Editing a minibinder against an elongation factor G-binding protein zinc-finger domain

The target is the elongation factor G-binding protein C-terminal treble-clef zinc-finger domain-containing protein from Micromonosporaceae.

Target sequence: MEPISEAGIRASFVNCSKGEAGRIKLPPDFRDTPWGDLDFYGFVDPSAPQRAVIVVPGGDAGPIGILLRKAESGRAGAGRSSMCQVCLTDHAAGGVSLFTAPLAGAAGRNGNSVGEYLCSDLACSLYLRGKRQPKLRLVRFEETLTVAEKIDRALLKLIAFTARVSRA

Starting binder sequence: SSLAELIREARDDPAKQRELRRYLFGDSGGSSFRSFFRSTPDEDIEAALRFLKERYGMSEDDVARLLRLAREYKKQQ

Computed backbone of the complex, before any changes:
Amino acid sequence: MEPISEAGIRASFVNCSKGEAGRIKLPPDFRDTPWGDLDFYGFVDPSAPQRAVIVVPGGDAGPIGILLRKAESGRAGAGRSSMCQVCLTDHAAGGVSLFTAPLAGAAGRNGNSVGEYLCSDLACSLYLRGKRQPKLRLVRFEETLTVAEKIDRALLKLIAFTARVSRA
Amino acid sequence: SSLAELIREARDDPAKQRELRRYLFGDSGGSSFRSFFRSTPDEDIEAALRFLKERYGMSEDDVARLLRLAREYKKQQ
Repeated sequence: MEPISEAGIRASFVNCSKGEAGRIKLPPDFRDTPWGDLDFYGFVDPSAPQRAVIVVPGGDAGPIGILLRKAESGRAGAGRSSMCQVCLTDHAAGGVSLFTAPLAGAAGRNGNSVGEYLCSDLACSLYLRGKRQPKLRLVRFEETLTVAEKIDRALLKLIAFTARVSRA
Repeated sequence: SSLAELIREARDDPAKQRELRRYLFGDSGGSSFRSFFRSTPDEDIEAALRFLKERYGMSEDDVARLLRLAREYKKQQ
């Protein structure tokens, strides 16, 4: 994806106020973001572990930022694997988290939200490219899809989630 | 991407049109696309395809074709 500035990220949000967008702290390594390997930019606020962000490329409309709440993993048992529902990477315990997004507009102010199970570090693009490895030791089976096909699949799912957040 | 190439190839090639259907809705190789189309409302499918239009260099006819294929698939379920 094309690089996005800090100001661009803060201006991109569809589901929070300008004040909320201003309180988000970017990761300390933001300047080193590997934009060429990303299909979306995702991070957990280093100052607030339950606050997360994804920024999805919006084409001519510009980027679409979504504020997320990262649910605390319960005392998940060690040894239980789980799967990201966007990129389908299998993770060891703690590698997948529930993220919830308030709906844009009045629906979100009334407490309506949508949730999705995602890689806890929001690094789906890196796992898809083999540039980051999950901690799971056991591979259940090999998919027949190429990396490019897996990226297409992940983008369709992510953009559908973005549409659900943005649509009243 | 493989999907963008297949969409362009399927514009005027019946064999590629069959391959595109298998890629999106087939039981092998493309099962996760099938789950997406089955479980996603038509409005959200349209939003996703229109968002991807510029990224993949799709025409309006390409988007319309994909929407028609998705609706036909869901009607058969």

Every structure and binding outcome here is a computer prediction, not a laboratory measurement.

1. Q: Does changing the binder's Tyr23 to Lys and Ser39 to Thr damage predicted binding? A: It doesn't; binding is about level, and the starting design remains the current lead. The binder adopts a different pose. In helix 2, Tyr23 rests against target Glu149, whereas Lys23 only grazes target Asp152. In helix 3, Thr39 gains hydrogen bonds to target Lys157. A loss and a gain may be cancelling.

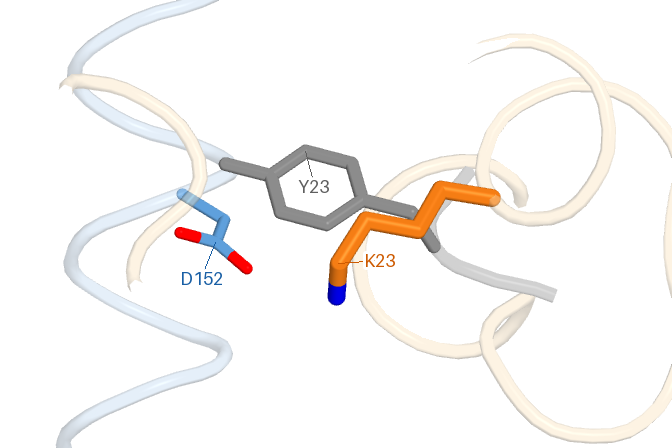
Tyr23 to Lys near target Asp152, with the old binder overlaid on the new pose, the old side chain gray, the new one orange and target residues blue. Each close-up shows one of several predicted models, with close polar atoms joined by dashes; the text goes by what most predictions agree on, which may be fewer bonds.

2. Q: Is the Tyr56 to Gly variant predicted to bind more tightly than the current lead? A: No, less tightly, so Tyr56 stays. From helix 4, the tyrosine both leans on target Asp152 and hydrogen-bonds to it. Glycine does neither and tends to destabilize helices, and either effect could explain the decline.

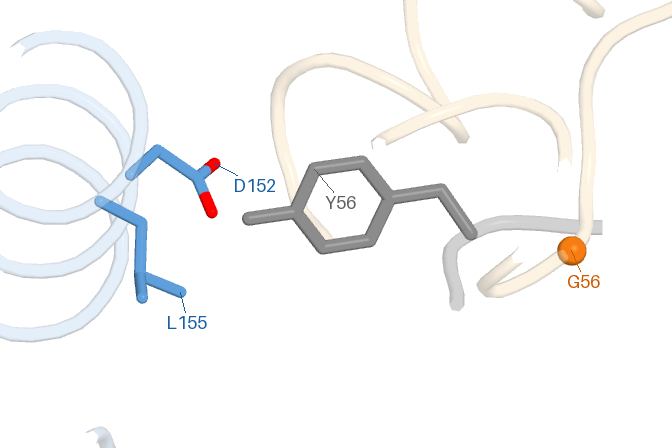
Tyr56 to Gly, with target Asp152 and Leu155.

3. Q: Could you tell me whether Tyr23 to Lys alone makes modelled binding tighter or looser? A: Tighter, and this variant becomes the current lead. Lys23 keeps the tyrosine's contact with target Glu149 and adds a salt bridge, so matching that acid with a positive charge probably helps. The bridge is absent in step 1, where Thr39 accompanies the same edit.

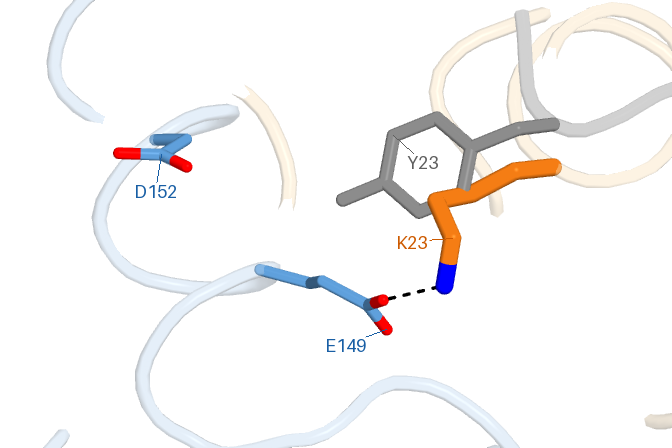
Tyr23 to Lys, with target Glu149 and Asp152.

4. Q: How would predicted binding shift with Ser2 to Asn, Gly29 to Asp and Arg55 to Lys? A: It would weaken greatly, and the edits are dropped. The variant has no reliable placement on the target. In the current lead, Ser2 near the binder's tip hydrogen-bonds to target Glu149, and Arg55 in helix 4 brushes target Pro57 and Leu155. The binder's loop residue Gly29 lies near target Glu142 and Glu143, which might repel an aspartate, but no edit is isolated.

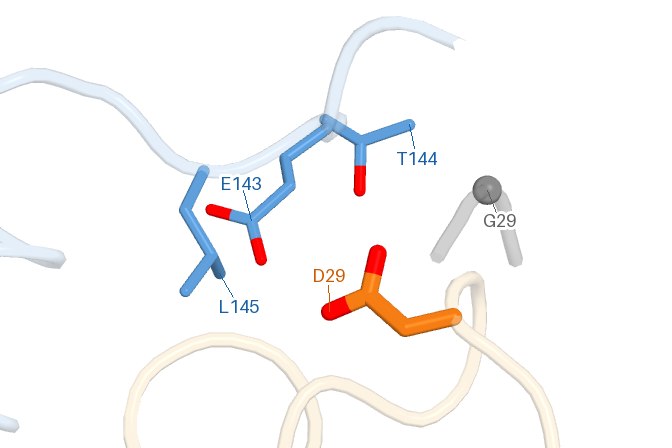
Gly29 to Asp, with the variant overlaid on the earlier pose beside target Glu143, Thr144 and Leu145.

5. Q: Do Phe33 to Tyr, Phe36 to Val and Leu52 to Gly harm computed binding? A: They do, severely, and none is kept. No dependable pose emerges. Phe33 and Phe36 in helix 3 and Leu52 in helix 4 all meet Leu156 on a target helix. Shrinking two of them plausibly hollows out a hydrophobic cluster.

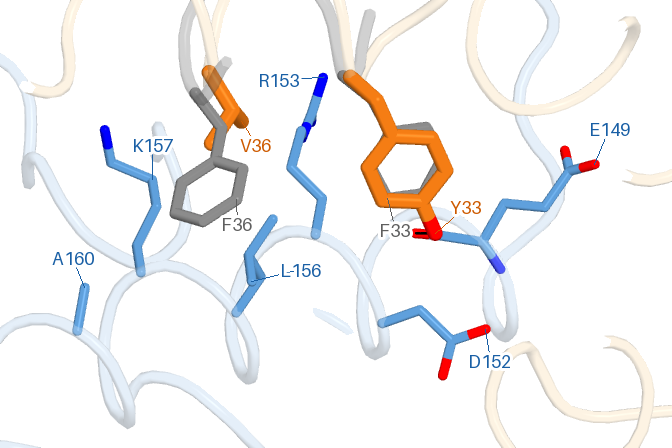
Phe33 to Tyr and Phe36 to Val, with target residues including Asp152, Arg153, Leu156 and Lys157.

6. Q: Does Ser35 to Leu give tighter predicted binding than the current lead? A: No, looser, so serine stays. Ser35 in helix 3 just reaches target Lys157, while leucine finds no lasting partner, and the binder's Lys23, Ser31 and Glu43 each lose a contact. A greasy side chain seems poorly suited to this spot beside a charged residue.

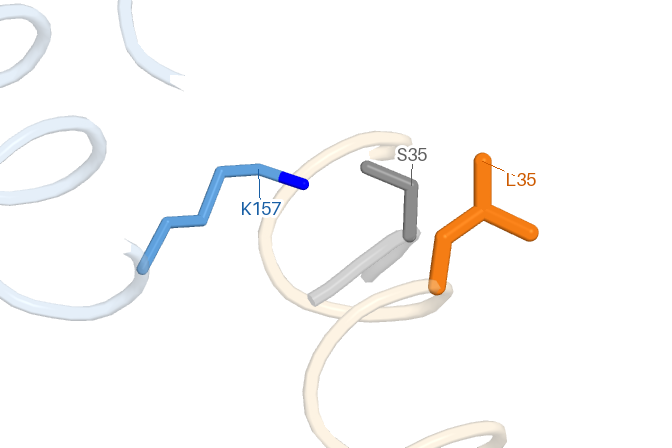
Ser35 to Leu, with target Lys157.

7. Q: Would you say Gly29 to Ser with Leu52 to Ile binds more tightly or more loosely in the prediction? A: More loosely, and both are discarded. Ser29 skims target Glu149, and Ile52 meets target Ile159 instead of Leu156. The pose slides, costing the binder's Ser1 and Ser2 their hydrogen bonds to target Asp152 and Glu149. Isoleucine branches closer to the backbone and may fit differently, though the loop edit could also be responsible.

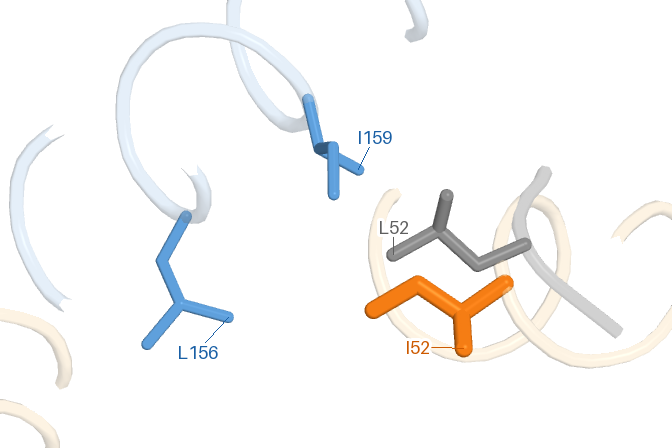
Leu52 to Ile, with the old binder overlaid on the new pose beside target Leu156 and Ile159.

8. Q: What happens to modelled binding with Phe33 to Tyr, Asp44 to His and Leu52 to Ser? A: It weakens, and the current lead stands. Tyr33 keeps the phenylalanine's contacts, reaches target Leu145 and hydrogen-bonds to the backbone of target Glu149. However, His44 in helix 4 touches target Arg164 in place of a salt bridge to target Arg167, and small, polar Ser52 scarcely reaches target Leu156. The losses may outweigh the gains.

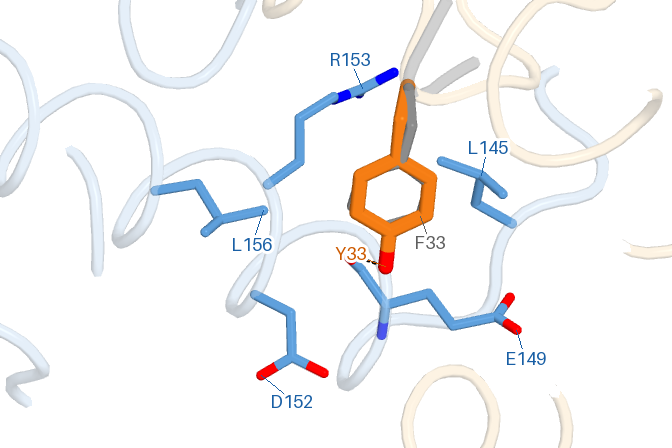
Phe33 to Tyr, with target Leu145, Glu149, Asp152, Arg153 and Leu156.

9. Q: Is Ser1 to Gln expected to damage binding? A: It is, badly, so Ser1 stays. Serine at the binder's tip hydrogen-bonds to target Asp152. The longer glutamine holds on to nothing, and the binder docks differently, suggesting that this design relies on that small anchor.

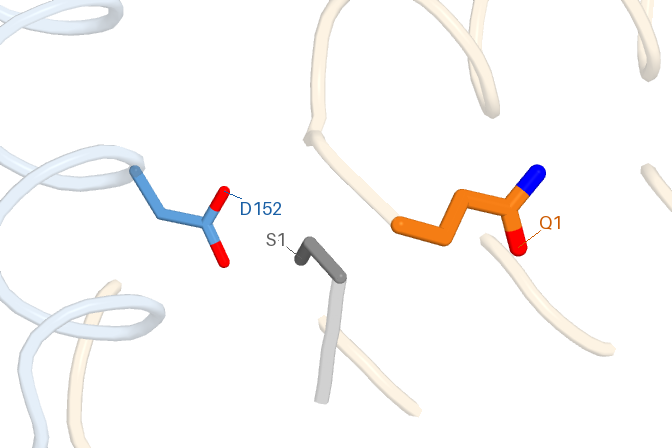
Ser1 to Gln, with target Asp152.

10. Q: With Ser2 to Asn, Ser28 to Arg and Ser31 to Arg, is the binder predicted to hold more tightly? A: Yes, far more tightly, and all three enter the current lead. Asn2 trades a hydrogen bond with target Glu149 for one with target Thr146, while still touching Glu149. In the binder's loop, Arg28 only skims target Thr144, as serine does. Arg31 gives up a hydrogen bond to target Glu143 but stays against it, and extends to bond with the backbone of target Leu88. Its length and charge plausibly suit this acidic neighbourhood, although the credit cannot be divided.

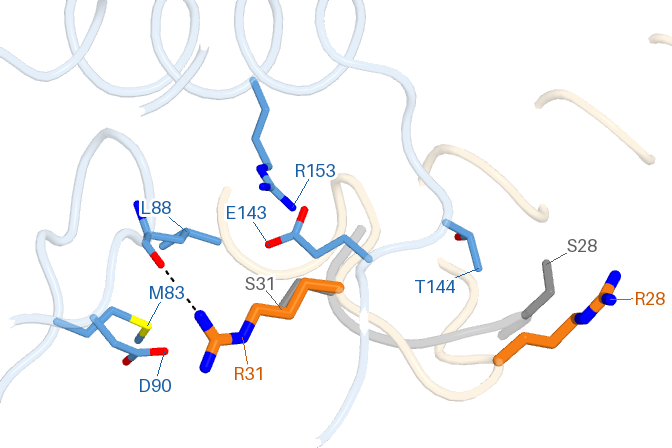
Ser31 to Arg and Ser28 to Arg, with target residues including Leu88, Asp90, Glu143 and Thr144.

11. Q: Could you say whether Ser1 to Gln, made on this current lead, tightens or loosens predicted binding? A: It tightens it, and Gln1 is carried forward. The hydrogen bond to target Asp152 gives way to a backbone hydrogen bond with target Thr146, while the binder's Leu3 picks up one with Asp152. The contrast with step 9 suggests that the intervening edits, perhaps neighbouring Asn2, let the tip settle another way.

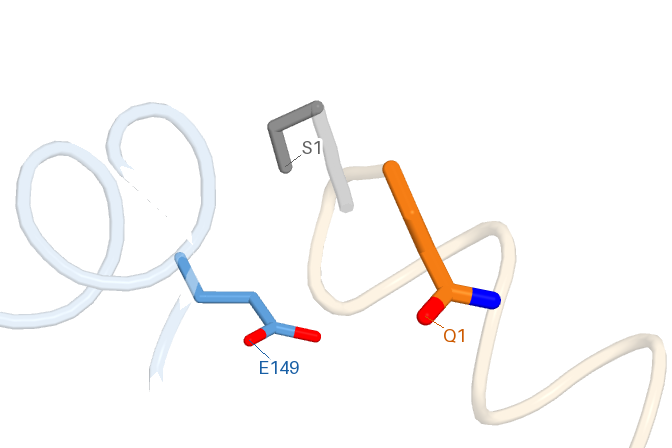
Ser1 to Gln, with the old binder overlaid on the new pose beside target Glu149.

12. Q: How would computed binding respond to Gln1 to Ser and Asn2 to Ile? A: It would fall sharply, so neither is kept. Ser1 regains target Asp152 in place of Thr146. Ile2 presses against target Ala148 and Glu149, which asparagine only brushes, but the binder's Leu3 no longer nestles against Asp152. Undoing step 11 probably costs something, and isoleucine may suit this acidic surface poorly.

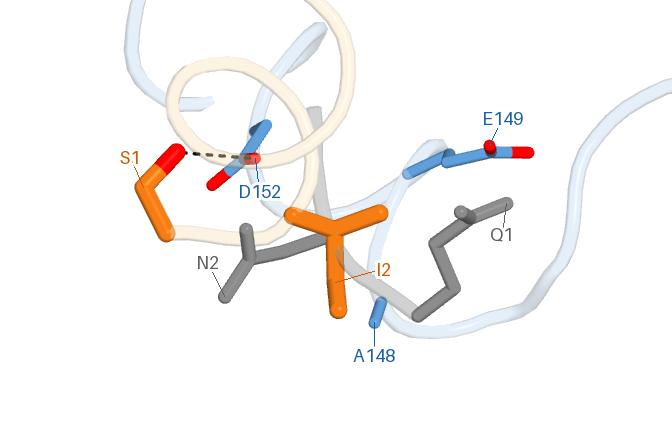
Asn2 to Ile and Gln1 to Ser, with target Ala148, Glu149 and Asp152.

13. Q: Do Arg31 to Leu, Phe51 to Leu and Glu54 to Ala impair predicted binding? A: They do, and the current lead is unchanged. Leu31 loses arginine's salt bridge to target Asp90 and its contacts with target Met83 and Leu88. In helix 4, Leu51 keeps target Gly58 and Ile159 but lets go of Pro57 and Leu155. Ala54 removes a like-charge pairing with target Asp60, along with a hydrogen bond to its backbone. Shorter side chains appear to give up too much reach.

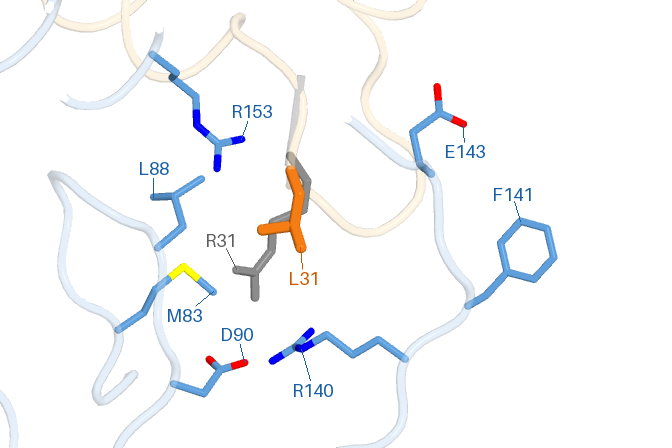
Arg31 to Leu, with target residues including Met83, Leu88, Asp90 and Arg153.

14. Q: Does a variant with Arg28 to Met, Glu43 to Asp and Tyr56 to Ala bind more tightly in the model? A: No, less tightly, and it is set aside. The pose changes, and position 28 has no stable partner either way. In helix 4, the shorter Asp43 loses the salt bridge to target Arg167, and Ala56 loses target Asp152. Alanine suits helices, so this hints that Tyr56's contacts matter, though other edits cloud the comparison.

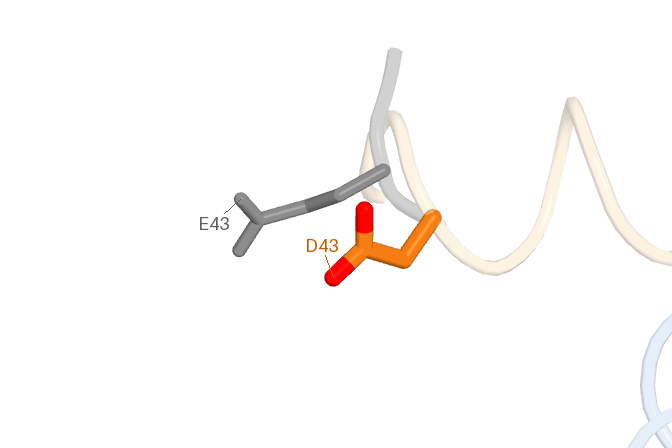
Glu43 to Asp, with the old binder overlaid on the new pose and no target residue near enough to draw.

15. Q: Would you expect Ser32 to Trp to bind more tightly or more loosely? A: Much more loosely, by prediction, so Ser32 stays. This loop serine makes a backbone hydrogen bond with target Arg153. Tryptophan instead spreads over target Leu88, Arg153, Leu156 and Lys157 and bonds to the backbone of target Gln85. Meanwhile the binder's Arg31 loses its links to target Asp90 and Arg153, suggesting that the bulky ring displaces more valuable interactions.

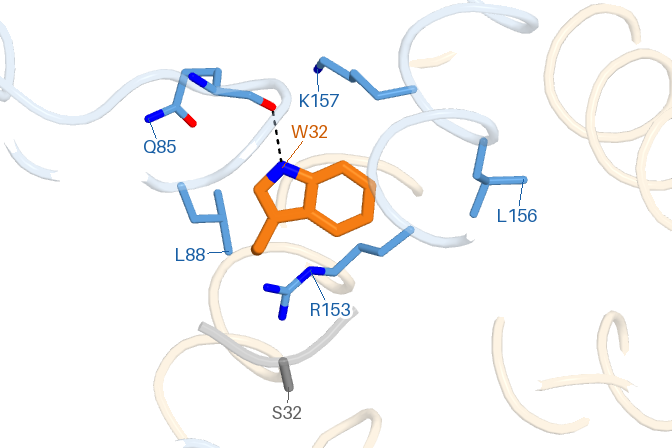
Ser32 to Trp, with the old binder overlaid on the new pose beside target Gln85, Leu88, Arg153, Leu156 and Lys157.

16. Q: How would predicted binding move with Leu6 to Ala? A: It would hardly shift, and Leu6 is retained. Both side chains only graze target Glu149 from helix 1, so this position probably contributes little to the interface.

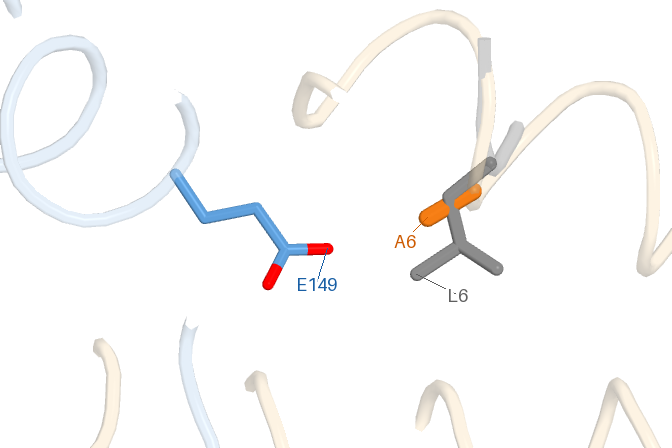
Leu6 to Ala, with target Glu149.

17. Q: Do Gln1 to Met and Arg55 to Tyr hurt modelled binding? A: They don't; it stays about even, and the current lead holds. The pose differs, and Met1 lacks the bond to target Thr146. Tyr55 leaves target Leu155 to rest against target Ile64, with a hydrogen bond between its backbone and that of target Gly59. The new contacts may offset the old.

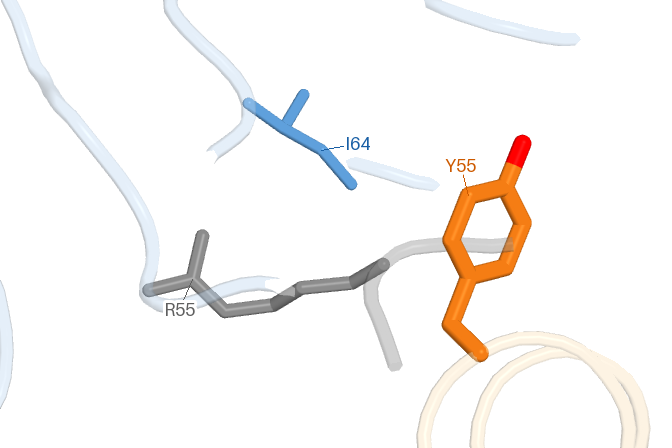
Arg55 to Tyr, with the old binder overlaid on the new pose beside target Ile64.

18. Q: Is the variant with Asp42 to Pro and Ala47 to Leu predicted to bind more tightly than the current lead? A: Yes, and both edits are kept. In helix 4, Ala47 hardly reaches target Ile159 and Ala163, whereas Leu47 sits against Ala163, plausibly filling a hydrophobic gap. Position 42 has no lasting target partner, but proline might steady the start of the helix. Neither edit is isolated, and the gain comes even though the binder's Glu43 loses its salt bridge to target Arg167.

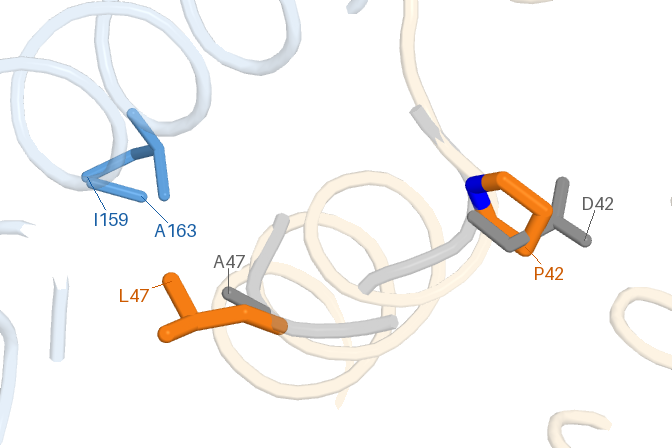
Ala47 to Leu and Asp42 to Pro, with target Ile159 and Ala163.

The best design comes from step 18, with a confidently modelled interface and far better predicted binding than the start. It carries Ser1 to Gln, Ser2 to Asn, Tyr23 to Lys, Ser28 to Arg, Ser31 to Arg, Asp42 to Pro and Ala47 to Leu.

Final binder sequence: QNLAELIREARDDPAKQRELRRKLFGDRGGRSFRSFFRSTPPEDIELALRFLKERYGMSEDDVARLLRLAREYKKQQ

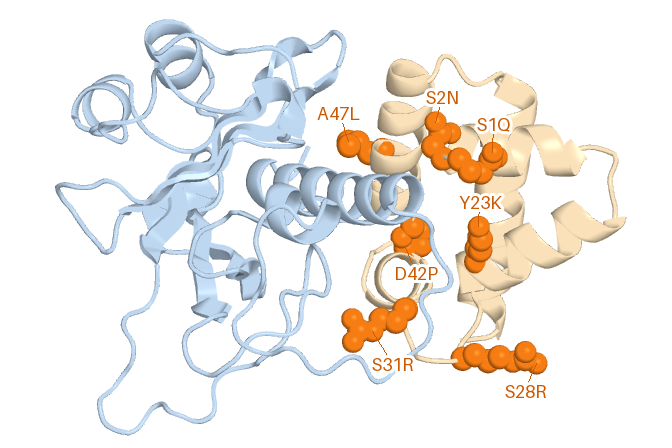
The final complex, with the target pale blue, the binder pale orange and side chains that differ from the start as orange spheres.

The predictions favor a binder that covers the target helix around Leu155, Leu156, Ile159 and Ala163 with sizeable hydrophobic side chains, here Phe33, Phe36, Leu47, Phe51 and Leu52. Around that core they favor matched polar partners: Lys23 for target Glu149, Tyr56 for target Asp152, Ser35 for target Lys157, and a long, positive Arg31 for target Leu88 and Asp90. The binder's loop at positions 31 and 32 also makes backbone hydrogen bonds with target Arg153. Its tip does best with polar Gln1 and Asn2, though glutamine helps only after the edits of step 10.

The predictions disfavor tryptophan at binder position 32, leucine at 35 and stripping the side chain from 56. Less certainly, since these edits come in groups, they disfavor replacing Gly29 or Leu52, shrinking Phe36 or Phe51, and putting hydrophobic residues at 2 or 31. Added contacts appear to help only when the existing anchors around the core stay in place.